User: How can a nanobody grip a site that mixes greasy side chains with charged ones, covering the first kind without stranding the second? The target is a UPF0113 domain-containing protein from Ignicoccus, possibly just one domain of it.

Target sequence: MSRVRPEAPSFRELARCLGAEPKVKLLRKGSSLCAGYSGCSFYVERKNAVTPGGVKLLARWAKRGVVKAPDERRAMLFLYGKDLFEFELVEPPCERGYVLVYWDDVLLGLGMIKKGIVLNLLDFGEFLRRGY

Starting nanobody: QVQLVESGGGLVQAGGSLRLSCAASGSTVSNYWMGWYRQAPGKQREVVATSLSKSFFYYADSVKGRFTISRDNDKNTVDLQMNNLKPEDTADYYCRAMNIEDYGGIADYWGQGTQVTVSS

Here is the predicted structure of the unmutated complex.
């Protein structure tokens, strides 16, 4: 039976959960949220959900919610959109369970811990496969 | 600001080999995700291979075992060795540099491309 994939959180909910306080200015544009020092430089949220850029920004400032894939093969499966059934817990998440997923020092994306599994919420393999 | 210049494209017979090179200038790209993309006429641009680090690489299924991406941080280059070429590999090939870890966002640079034609 296919697992129902929950929606990625908003940028601010993820920031709160990760304990991340990035030093950027935010500009709300409808269901999108833009970041930059002096204006809109890049989007961190679209359709009320954090973007890959938003996840990466927060990763620099995160104090909670870090796991590592156990080996290169599982890291690659995560980049192909699969959940992690095994992982190393590096920094415990907040109660919402959001975690940044790494292999070595490479950020792979965002997951959510539920019953000992890291559910894949947003993997950078999808971002890499987009050519825009 | 990063500028990317591809070289090494050309005409080759099926089964042949070709090596593409991408030279980056304007900034060091050692912390960038560096990759090769291709676009055949009438098709969407697709990823071919990406160097996520000097030792972690992503390949499209269609090129696994035939293509090898390599990075040289000292020369600020990323190369694509293409072996056992097929007519289906005919496309414009583009170098891409992405910085997902800096500026709190995405720096995304593209080269102008190099044409690869594989004749049967």
């Amino acid at each position: 039976m296919s697992r129902v994939r929950p929606e990625a959180p908003s940028f601010r909910e993820l920031a709160r959960c990760l304990g991340a306080e990035p030093k950027v200015k935010l500009l709300r544009k409808g269901s999108s949220l833009c970041a930059g020092y002096s204006g809109c430089s890049f989007y961190v949220e679209r359709k009320n959900a954090v973007t890959p850029g938003g996840v990466k920004l927060l990763a620099r400032w995160a104090k909670r919610g870090v796991v590592k894939a156990p080996d290169e093969r599982r890291a690659m499966l995560f980049l192909y959109g699969k959940d992690l059934f095994e992982f190393e817990l590096v920094e415990p998440p907040c109660e919402r369970g959001y975690v940044l997923v790494y292999w070595d020092d490479v950020l792979l994306g965002l997951g959510m811990i539920k019953k000992g599994i890291v559910l894949n919420l947003l993997d950078f393999g999808e971002f890499l496969r987009r050519g825009y | 600001q990063v500028q990317l210049v591809e070289s090494g494209g050309g005409l080759v017979q099926a089964g042949g080999s070709l090596r593409l090179s991408c030279a980056a200038s304007g900034s060091t790209v050692s912390n960038y995700w560096m990759g090769w993309y291709r676009q055949a006429p009438g098709k969407q641009r697709e990823v071919v291979a990406t160097s996520l680090s000097k030792s972690f690489f992503y390949y499209a299924d269609s090129v696994k075992g035939r293509f090898t991406i390599s990075r040289d941080n000292d020369k600020n280059t990323v190369d694509l060795q293409m072996n056992n070429l097929k007519p289906e590999d005919t496309a414009d090939y583009y170098c891409r540099a992405m910085n997902i870890e800096d500026y709190g966002g995405i720096a995304d640079y593209w080269g102008q491309g190099t044409q690869v034609t594989v004749s049967s």

Reply: It needs close nonpolar packing, with water or a hydrogen-bond partner left for each polar group. Every structure here is a model of the complex, and every binding outcome is a prediction drawn from such models, with nothing measured. Numbering is sequential along each chain, without an antibody scheme.

At the start, binder Trp33 and Phe56 cover a largely hydrophobic patch including target Leu79, Trp103, Val106 and Leu128, while framework and CDR3 residues meet the target's C-terminal stretch. Each step mutates the reference, meaning the best design so far, and is compared with it.

User: What happens with Leu52Val in CDR2 and Ile106Asn in CDR3?

Reply: The pair is predicted to bind worse, so the start remains the reference. Binder Leu52 rests against target Leu128, and binder Ile106 against target Phe127. Shortening one and making the other polar could weaken both hydrophobic contacts, but the variant has no reliable pose to check.

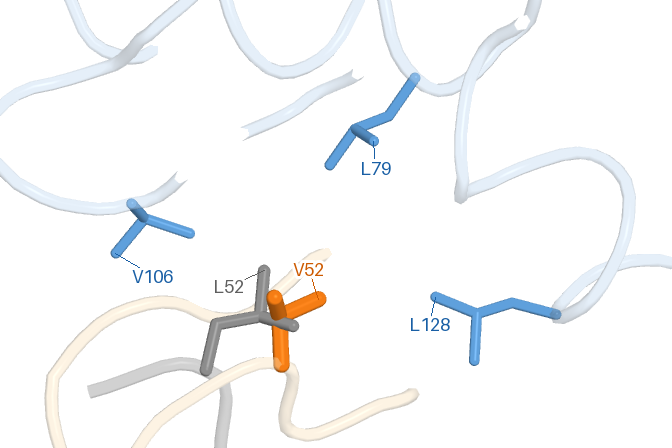
Leu52Val near target Leu79, Val106 and Leu128, with the old side chain gray, the new one orange and target residues blue. Dashes in these pictures mark polar contacts in a single prediction; only those that persist from model to model count as bonds in the text.

User: And Thr50Tyr, in CDR2?

Reply: This too is predicted to bind worse and is dropped. Binder Thr50 only grazes target Leu128. No dependable placement emerges for the variant, though a large ring may simply not fit there.

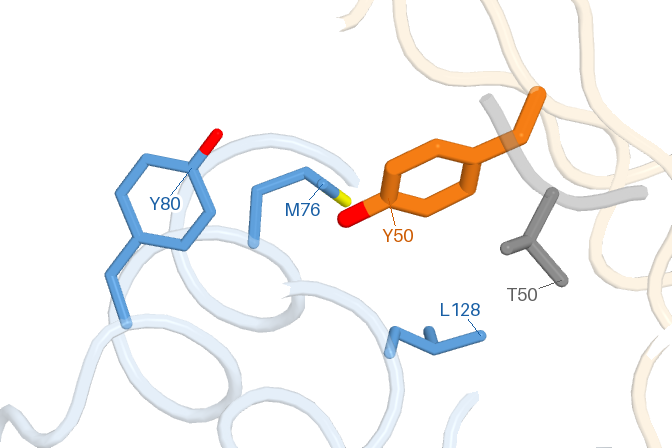
Thr50Tyr with target Met76, Tyr80 and Leu128.

User: What about Asp102Gly with Tyr103Arg, in CDR3?

Reply: Together they are predicted to bind far better, and become the reference. Binder Gly102, like the aspartate, only brushes target Lys56 and Arg60. Binder Tyr103 hardly reaches target Phe42, whereas Arg103 lies against target Arg60, and binder Asn99 gains a hydrogen bond to target Lys56.

Charge does not explain this, since the loop becomes more positive beside positive residues. Glycine may let it settle differently, but this step cannot divide the credit.

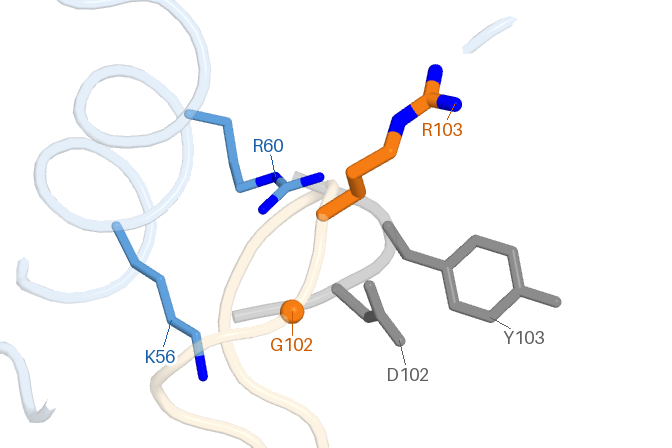
Asp102Gly and Tyr103Arg beside target Lys56 and Arg60.

User: Suppose Phe56Leu in CDR2 comes with Arg103Tyr.

Reply: That variant is predicted to bind far worse and is set aside. Binder Phe56 spans target Glu72, Ala75, Met76, Leu79, Trp103 and Val106; leucine loses Ala75, Leu79 and Val106. Binder Tyr58 also leaves target Leu128, while the restored Tyr103 still touches target Arg60. Leucine probably underfills the patch, though the reversion may contribute.

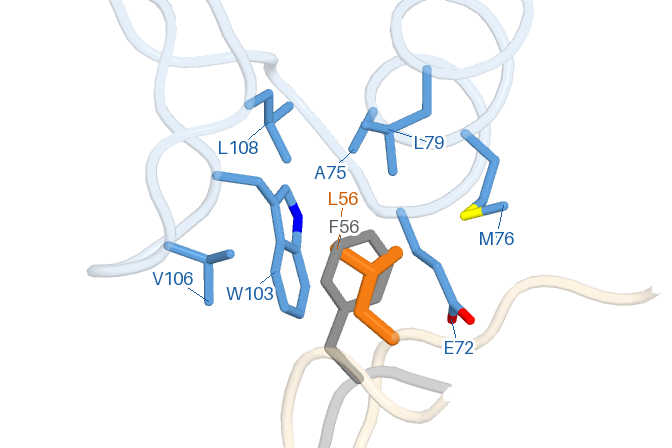
Phe56Leu among target Glu72, Ala75, Met76, Leu79, Trp103, Val106 and Leu108.

User: How do Phe56Met and Tyr58Phe fare in CDR2?

Reply: They are predicted to bind far worse, leaving the reference unchanged. Binder Tyr58 sits against target Met76, Tyr80 and Leu128 and hydrogen-bonds to Tyr80. Phenylalanine lacks its hydroxyl, while methionine replaces the broad ring at binder position 56 with a flexible chain. Either loss could matter, and the variant's pose is too uncertain to say.

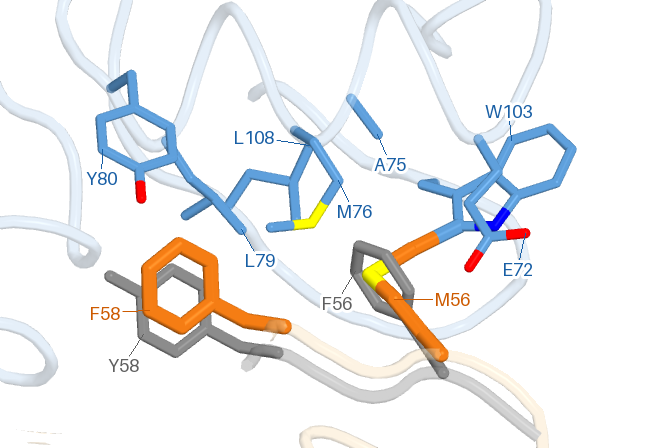
Phe56Met and Tyr58Phe with target residues including Met76, Leu79, Tyr80 and Trp103.

User: What do Leu52Tyr and Tyr59Asn do in the same loop?

Reply: The design is predicted to bind far worse, and neither is kept. Binder Leu52 now leans on target Val106, whereas binder Tyr59 has no lasting target contact. Tyrosine might crowd position 52, or losing Tyr59 might unsettle the nanobody itself; no trustworthy pose distinguishes these ideas.

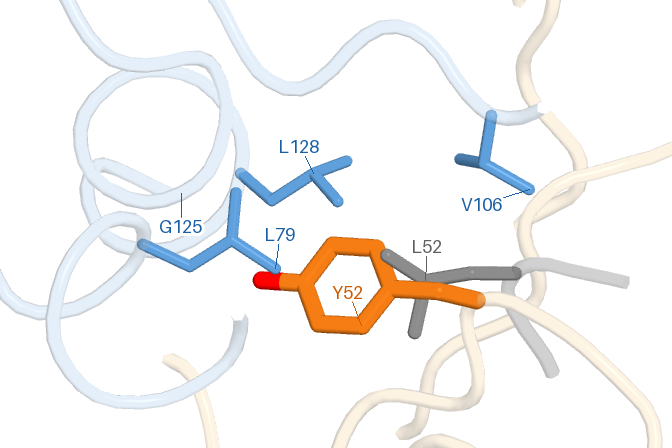
Leu52Tyr near target Leu79, Val106, Gly125 and Leu128.

User: And Trp33Phe in CDR1 with Glu101Asp in CDR3?

Reply: These are predicted to bind far worse, so the reference stands. Binder Trp33 covers target Val106, Phe124 and Leu128, and binder Glu101 hydrogen-bonds to the backbone of target Leu107. Both replacements keep the chemical class but shorten the reach, a plausible cost, though the model cannot place this variant with confidence.

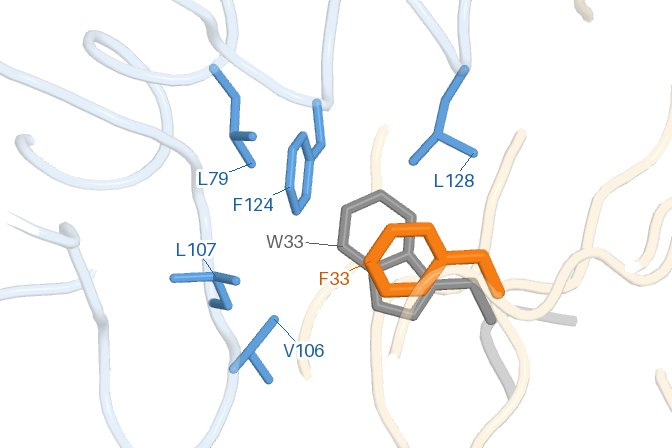
Trp33Phe with target Leu79, Val106, Leu107, Phe124 and Leu128.

User: What does Glu101Asp do alone?

Reply: Alone it is predicted to bind worse, and is not retained. Binder Asp101 loses the bond to target Leu107 and only skims target Lys56 and Arg60. Binder Asn99 loses its bond to Lys56, and binder Arg45 leaves target Gly131. Aspartate, a methylene shorter, apparently cannot reach. The larger drop in the previous step suggests that Trp33Phe carries its own cost.

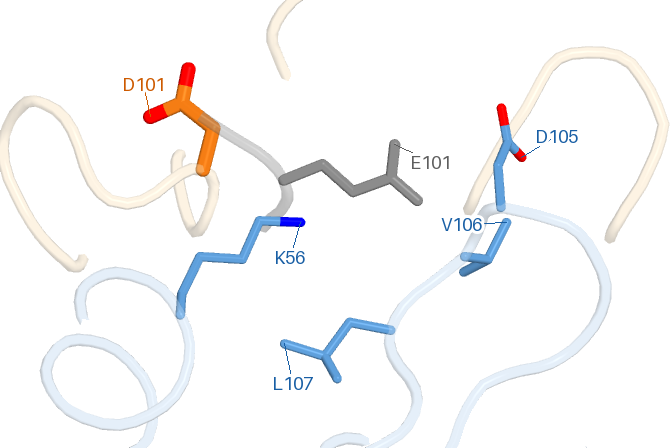
Glu101Asp near target Lys56, Asp105, Val106 and Leu107.

User: What about Arg96Ser and Gly104Asp in CDR3?

Reply: This combination is predicted to bind far worse and is discarded. Binder Arg96 hydrogen-bonds to the backbone of target Phe127 and Arg130, and binder Gly104 grazes target Phe42. Neither replacement holds a contact, and the nanobody shifts.

Binder Tyr58 gains target Arg129 and binder Lys64 bonds to target Tyr80, but binder Arg45, Met98 and Asn99 lose target Gly131, Phe127 and Lys56, respectively. Arginine's long reach probably anchors the pose, although aspartate may also distort the loop.

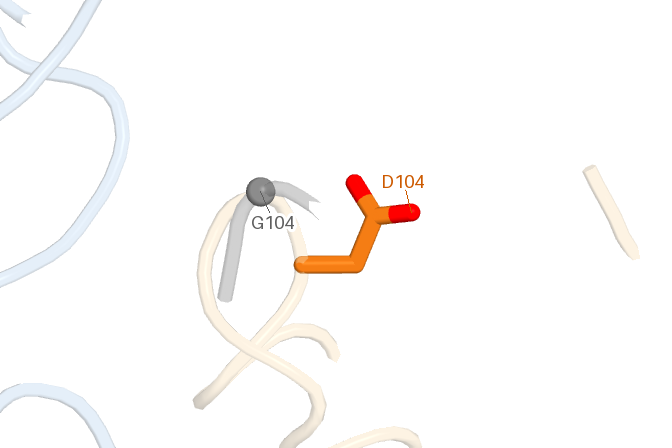
Gly104Asp, with the old binder overlaid on the new pose and no target residue near enough to draw.

User: How about Trp33Ile in CDR1 with Ile106Val in CDR3?

Reply: The result is predicted to bind far worse, and the reference stays. Binder Trp33 lies across target Val106, Phe124 and Leu128, while binder Ile106 meets target Gly53 and Phe127. No convincing pose results, but both mutations remove nonpolar surface and may leave gaps.

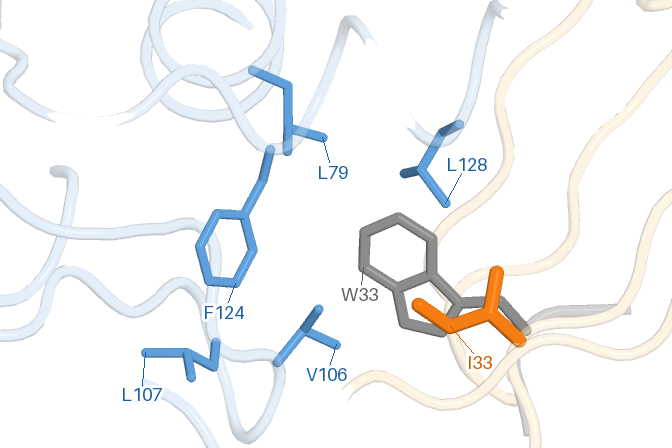
Trp33Ile with target Leu79, Val106, Leu107, Phe124 and Leu128.

User: What happens with Leu52Met in CDR2?

Reply: It is predicted to bind better and becomes the reference. Where leucine touches target Val106, binder Met52 reaches target Leu128. Binder Tyr37 gains a hydrogen bond to the backbone of target Phe127, and binder Phe56 adds target Leu108, although binder Arg96 comes near the like charge of target Arg130. An unbranched, flexible chain may fit this hydrophobic space in a way that valine, leucine and tyrosine cannot.

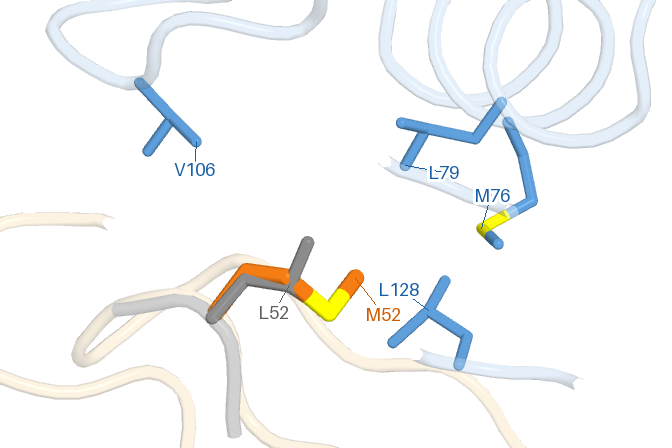
Leu52Met among target Met76, Leu79, Val106 and Leu128.

User: And its neighbor, Ser53Thr?

Reply: That is predicted to bind far worse and is not adopted. Binder Ser53 has only a glancing contact with target Val106, and the variant has no reliable pose. The contacts do not explain so large an effect; threonine's branch might disturb the CDR2 turn.

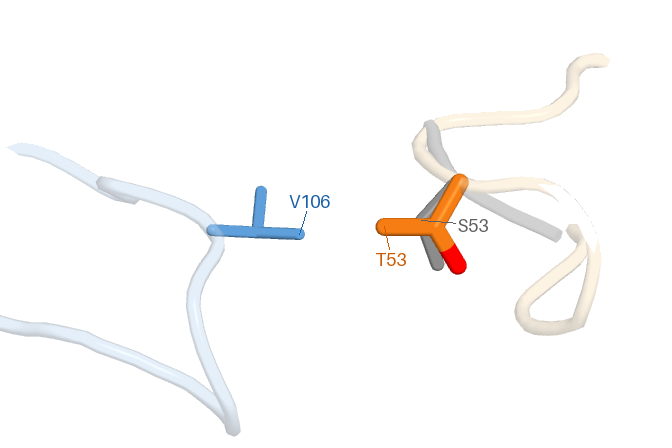
Ser53Thr near target Val106, overlaid on the earlier design's pose.

User: What if Phe56Leu in CDR2 is paired with Asn99Arg in CDR3?

Reply: The pairing is predicted to bind far worse, so neither carries forward. The nanobody docks differently. Binder Leu56 touches target Leu79, Val106 and Leu128, giving up much of the phenylalanine's footprint. Binder Asn99 has a backbone hydrogen bond to target Lys56, whereas Arg99 merely brushes target Met76. The ring again looks important, though it is never changed alone.

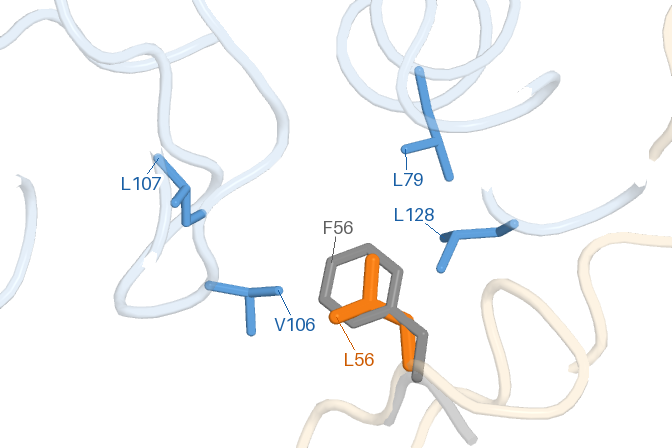
Phe56Leu with target Leu79, Val106, Leu107 and Leu128, the old binder overlaid on the new pose.

User: How do Ser55Arg in CDR2 and Ile100Tyr in CDR3 fare?

Reply: They are predicted to bind far worse, and both are dropped. Binder Ser55 sits at the fringe of target Glu72 and Asp104, while binder Ile100 nestles against target Phe124 and Phe127. Arginine might suit those acids, but either larger side chain could clash. Without a credible pose, the cause stays open.

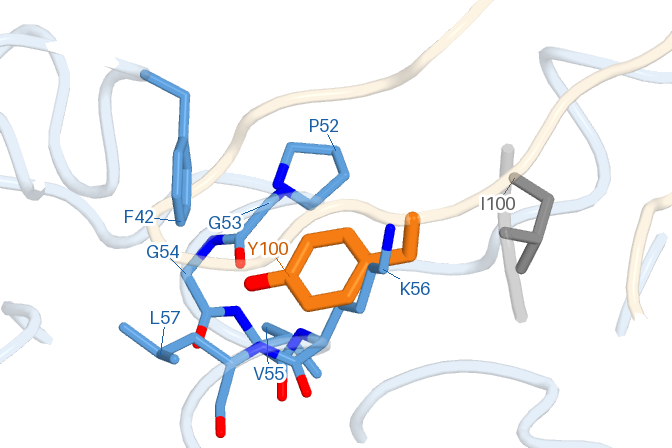
Ile100Tyr overlaid on the earlier design's pose, near target residues including Phe42, Pro52, Gly53 and Lys56.

User: And Gly104Val with Gly105Trp in CDR3?

Reply: This design is predicted to bind far worse; the glycines stay. Both hydrogen-bond through their backbone to target Lys56. After mutation those bonds vanish, with binder Val104 grazing target Phe42 and Trp105 resting on it.

Binder Met52 gains target Leu79, binder Ile100 bonds to Lys56 and the like-charge approach disappears, but binder Gly102 loses Lys56 and binder Met98 loses target Phe127. Glycine likely permits a backbone shape worth more than the added packing.

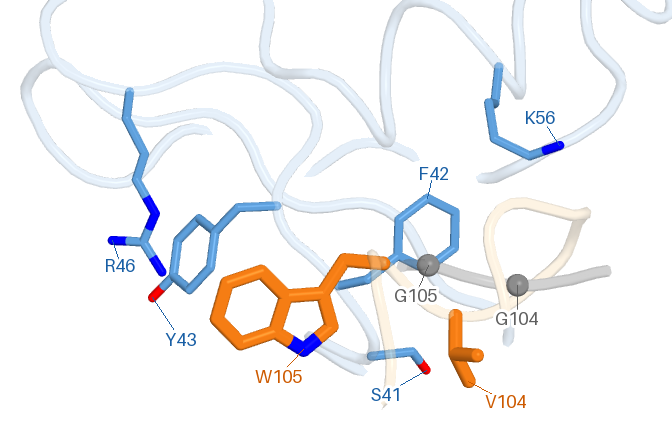
Gly104Val and Gly105Trp near target Ser41, Phe42, Tyr43, Arg46 and Lys56.

User: What about Thr50Asn in CDR2 with Asp108Phe in CDR3?

Reply: These are predicted to bind better, making a new reference. Binder Asn50 keeps threonine's contact with target Leu128 and adds a hydrogen bond to its backbone, plausibly because a compact amide fits where tyrosine may not. Binder Asp108 scarcely meets target Arg130, whereas Phe108 lies against it and target Phe127.

Binder Arg45 bonds to the backbone of target Gly131, binder Arg103 reaches target Tyr37, binder Trp110 reaches target Tyr132, and binder Arg96 is no longer close to Arg130's charge. Binder Asn99 and Ile100 give up target Lys56 and Phe127, respectively. Neither mutation can be credited separately.

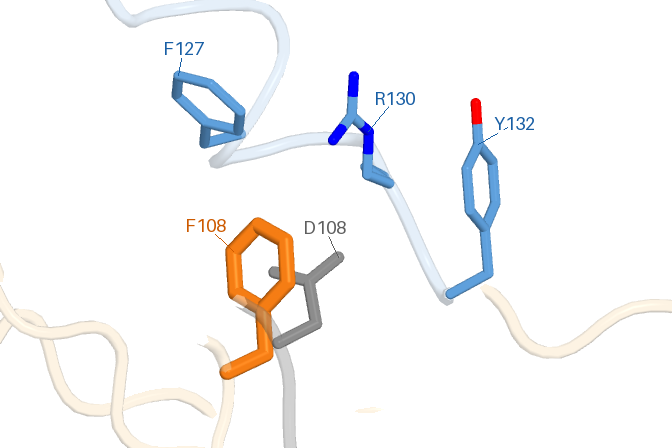
Asp108Phe beside target Phe127, Arg130 and Tyr132.

User: What does Arg103Ser do in CDR3?

Reply: It is predicted to bind far worse, so arginine stays. Binder Arg103 rests on target Tyr37, while serine only skims target Phe42, Leu57 and Arg60. Binder Ile100 gains target Lys56, but binder Tyr37, Arg45 and Asn50 lose backbone bonds to target Phe127, Gly131 and Leu128, respectively. Arginine may steady the whole interface in a way that neither serine nor tyrosine matches.

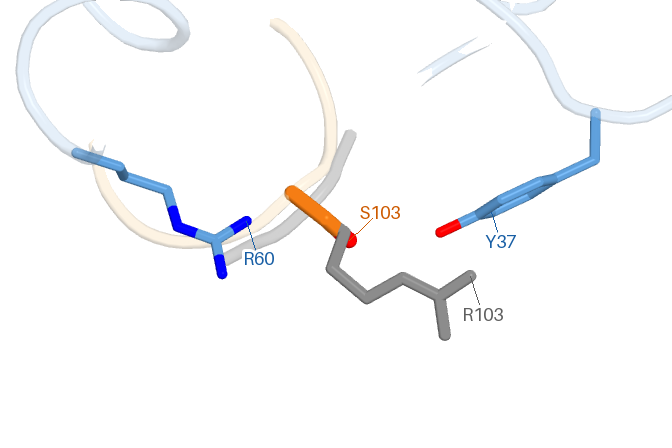
Arg103Ser with target Tyr37 and Arg60.

User: Which design is best overall, and what does this target want?

Reply: The best carries Thr50Asn, Leu52Met, Asp102Gly, Tyr103Arg and Asp108Phe. It has a confidently modeled interface and is predicted to bind far better than the start.

Final sequence: QVQLVESGGGLVQAGGSLRLSCAASGSTVSNYWMGWYRQAPGKQREVVANSMSKSFFYYADSVKGRFTISRDNDKNTVDLQMNNLKPEDTADYYCRAMNIEGRGGIAFYWGQGTQVTVSS

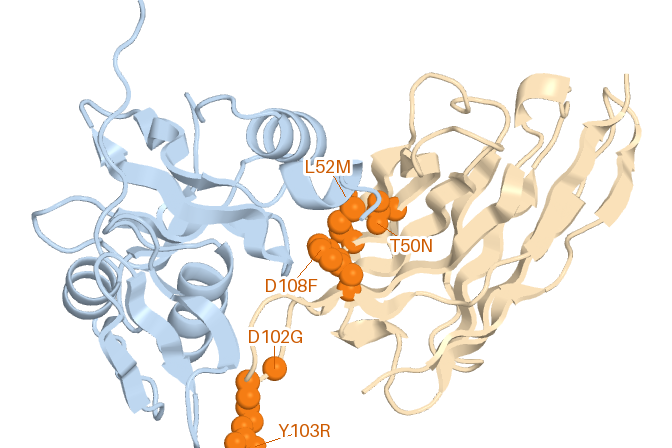
The whole final complex, with the target pale blue, the binder pale orange and side chains that differ from the start as orange spheres.

The predictions favor broad aromatics at binder Trp33, Phe56 and Tyr58, plus flexible Met52, over the hydrophobic surface around target Met76, Leu79, Val106 and Leu128. They favor hydrogen bonds from binder Tyr37, Arg45, Asn50 and Arg96 to the target backbone between Phe127 and Gly131, with nonpolar binder Met98, Ile106 and Phe108 around target Phe127. In CDR3 they favor long side chains at Glu101 and Arg103, and glycines that can offer backbone to target Lys56.

They disfavor shrinking those anchors, adding bulk at the glycines, tyrosine at binder position 50 and threonine at 53. The evidence is clearest for binder positions 50, 52, 53, 101 and 103, where single mutations isolate an effect; the other preferences rest on paired mutations or modeled contacts alone.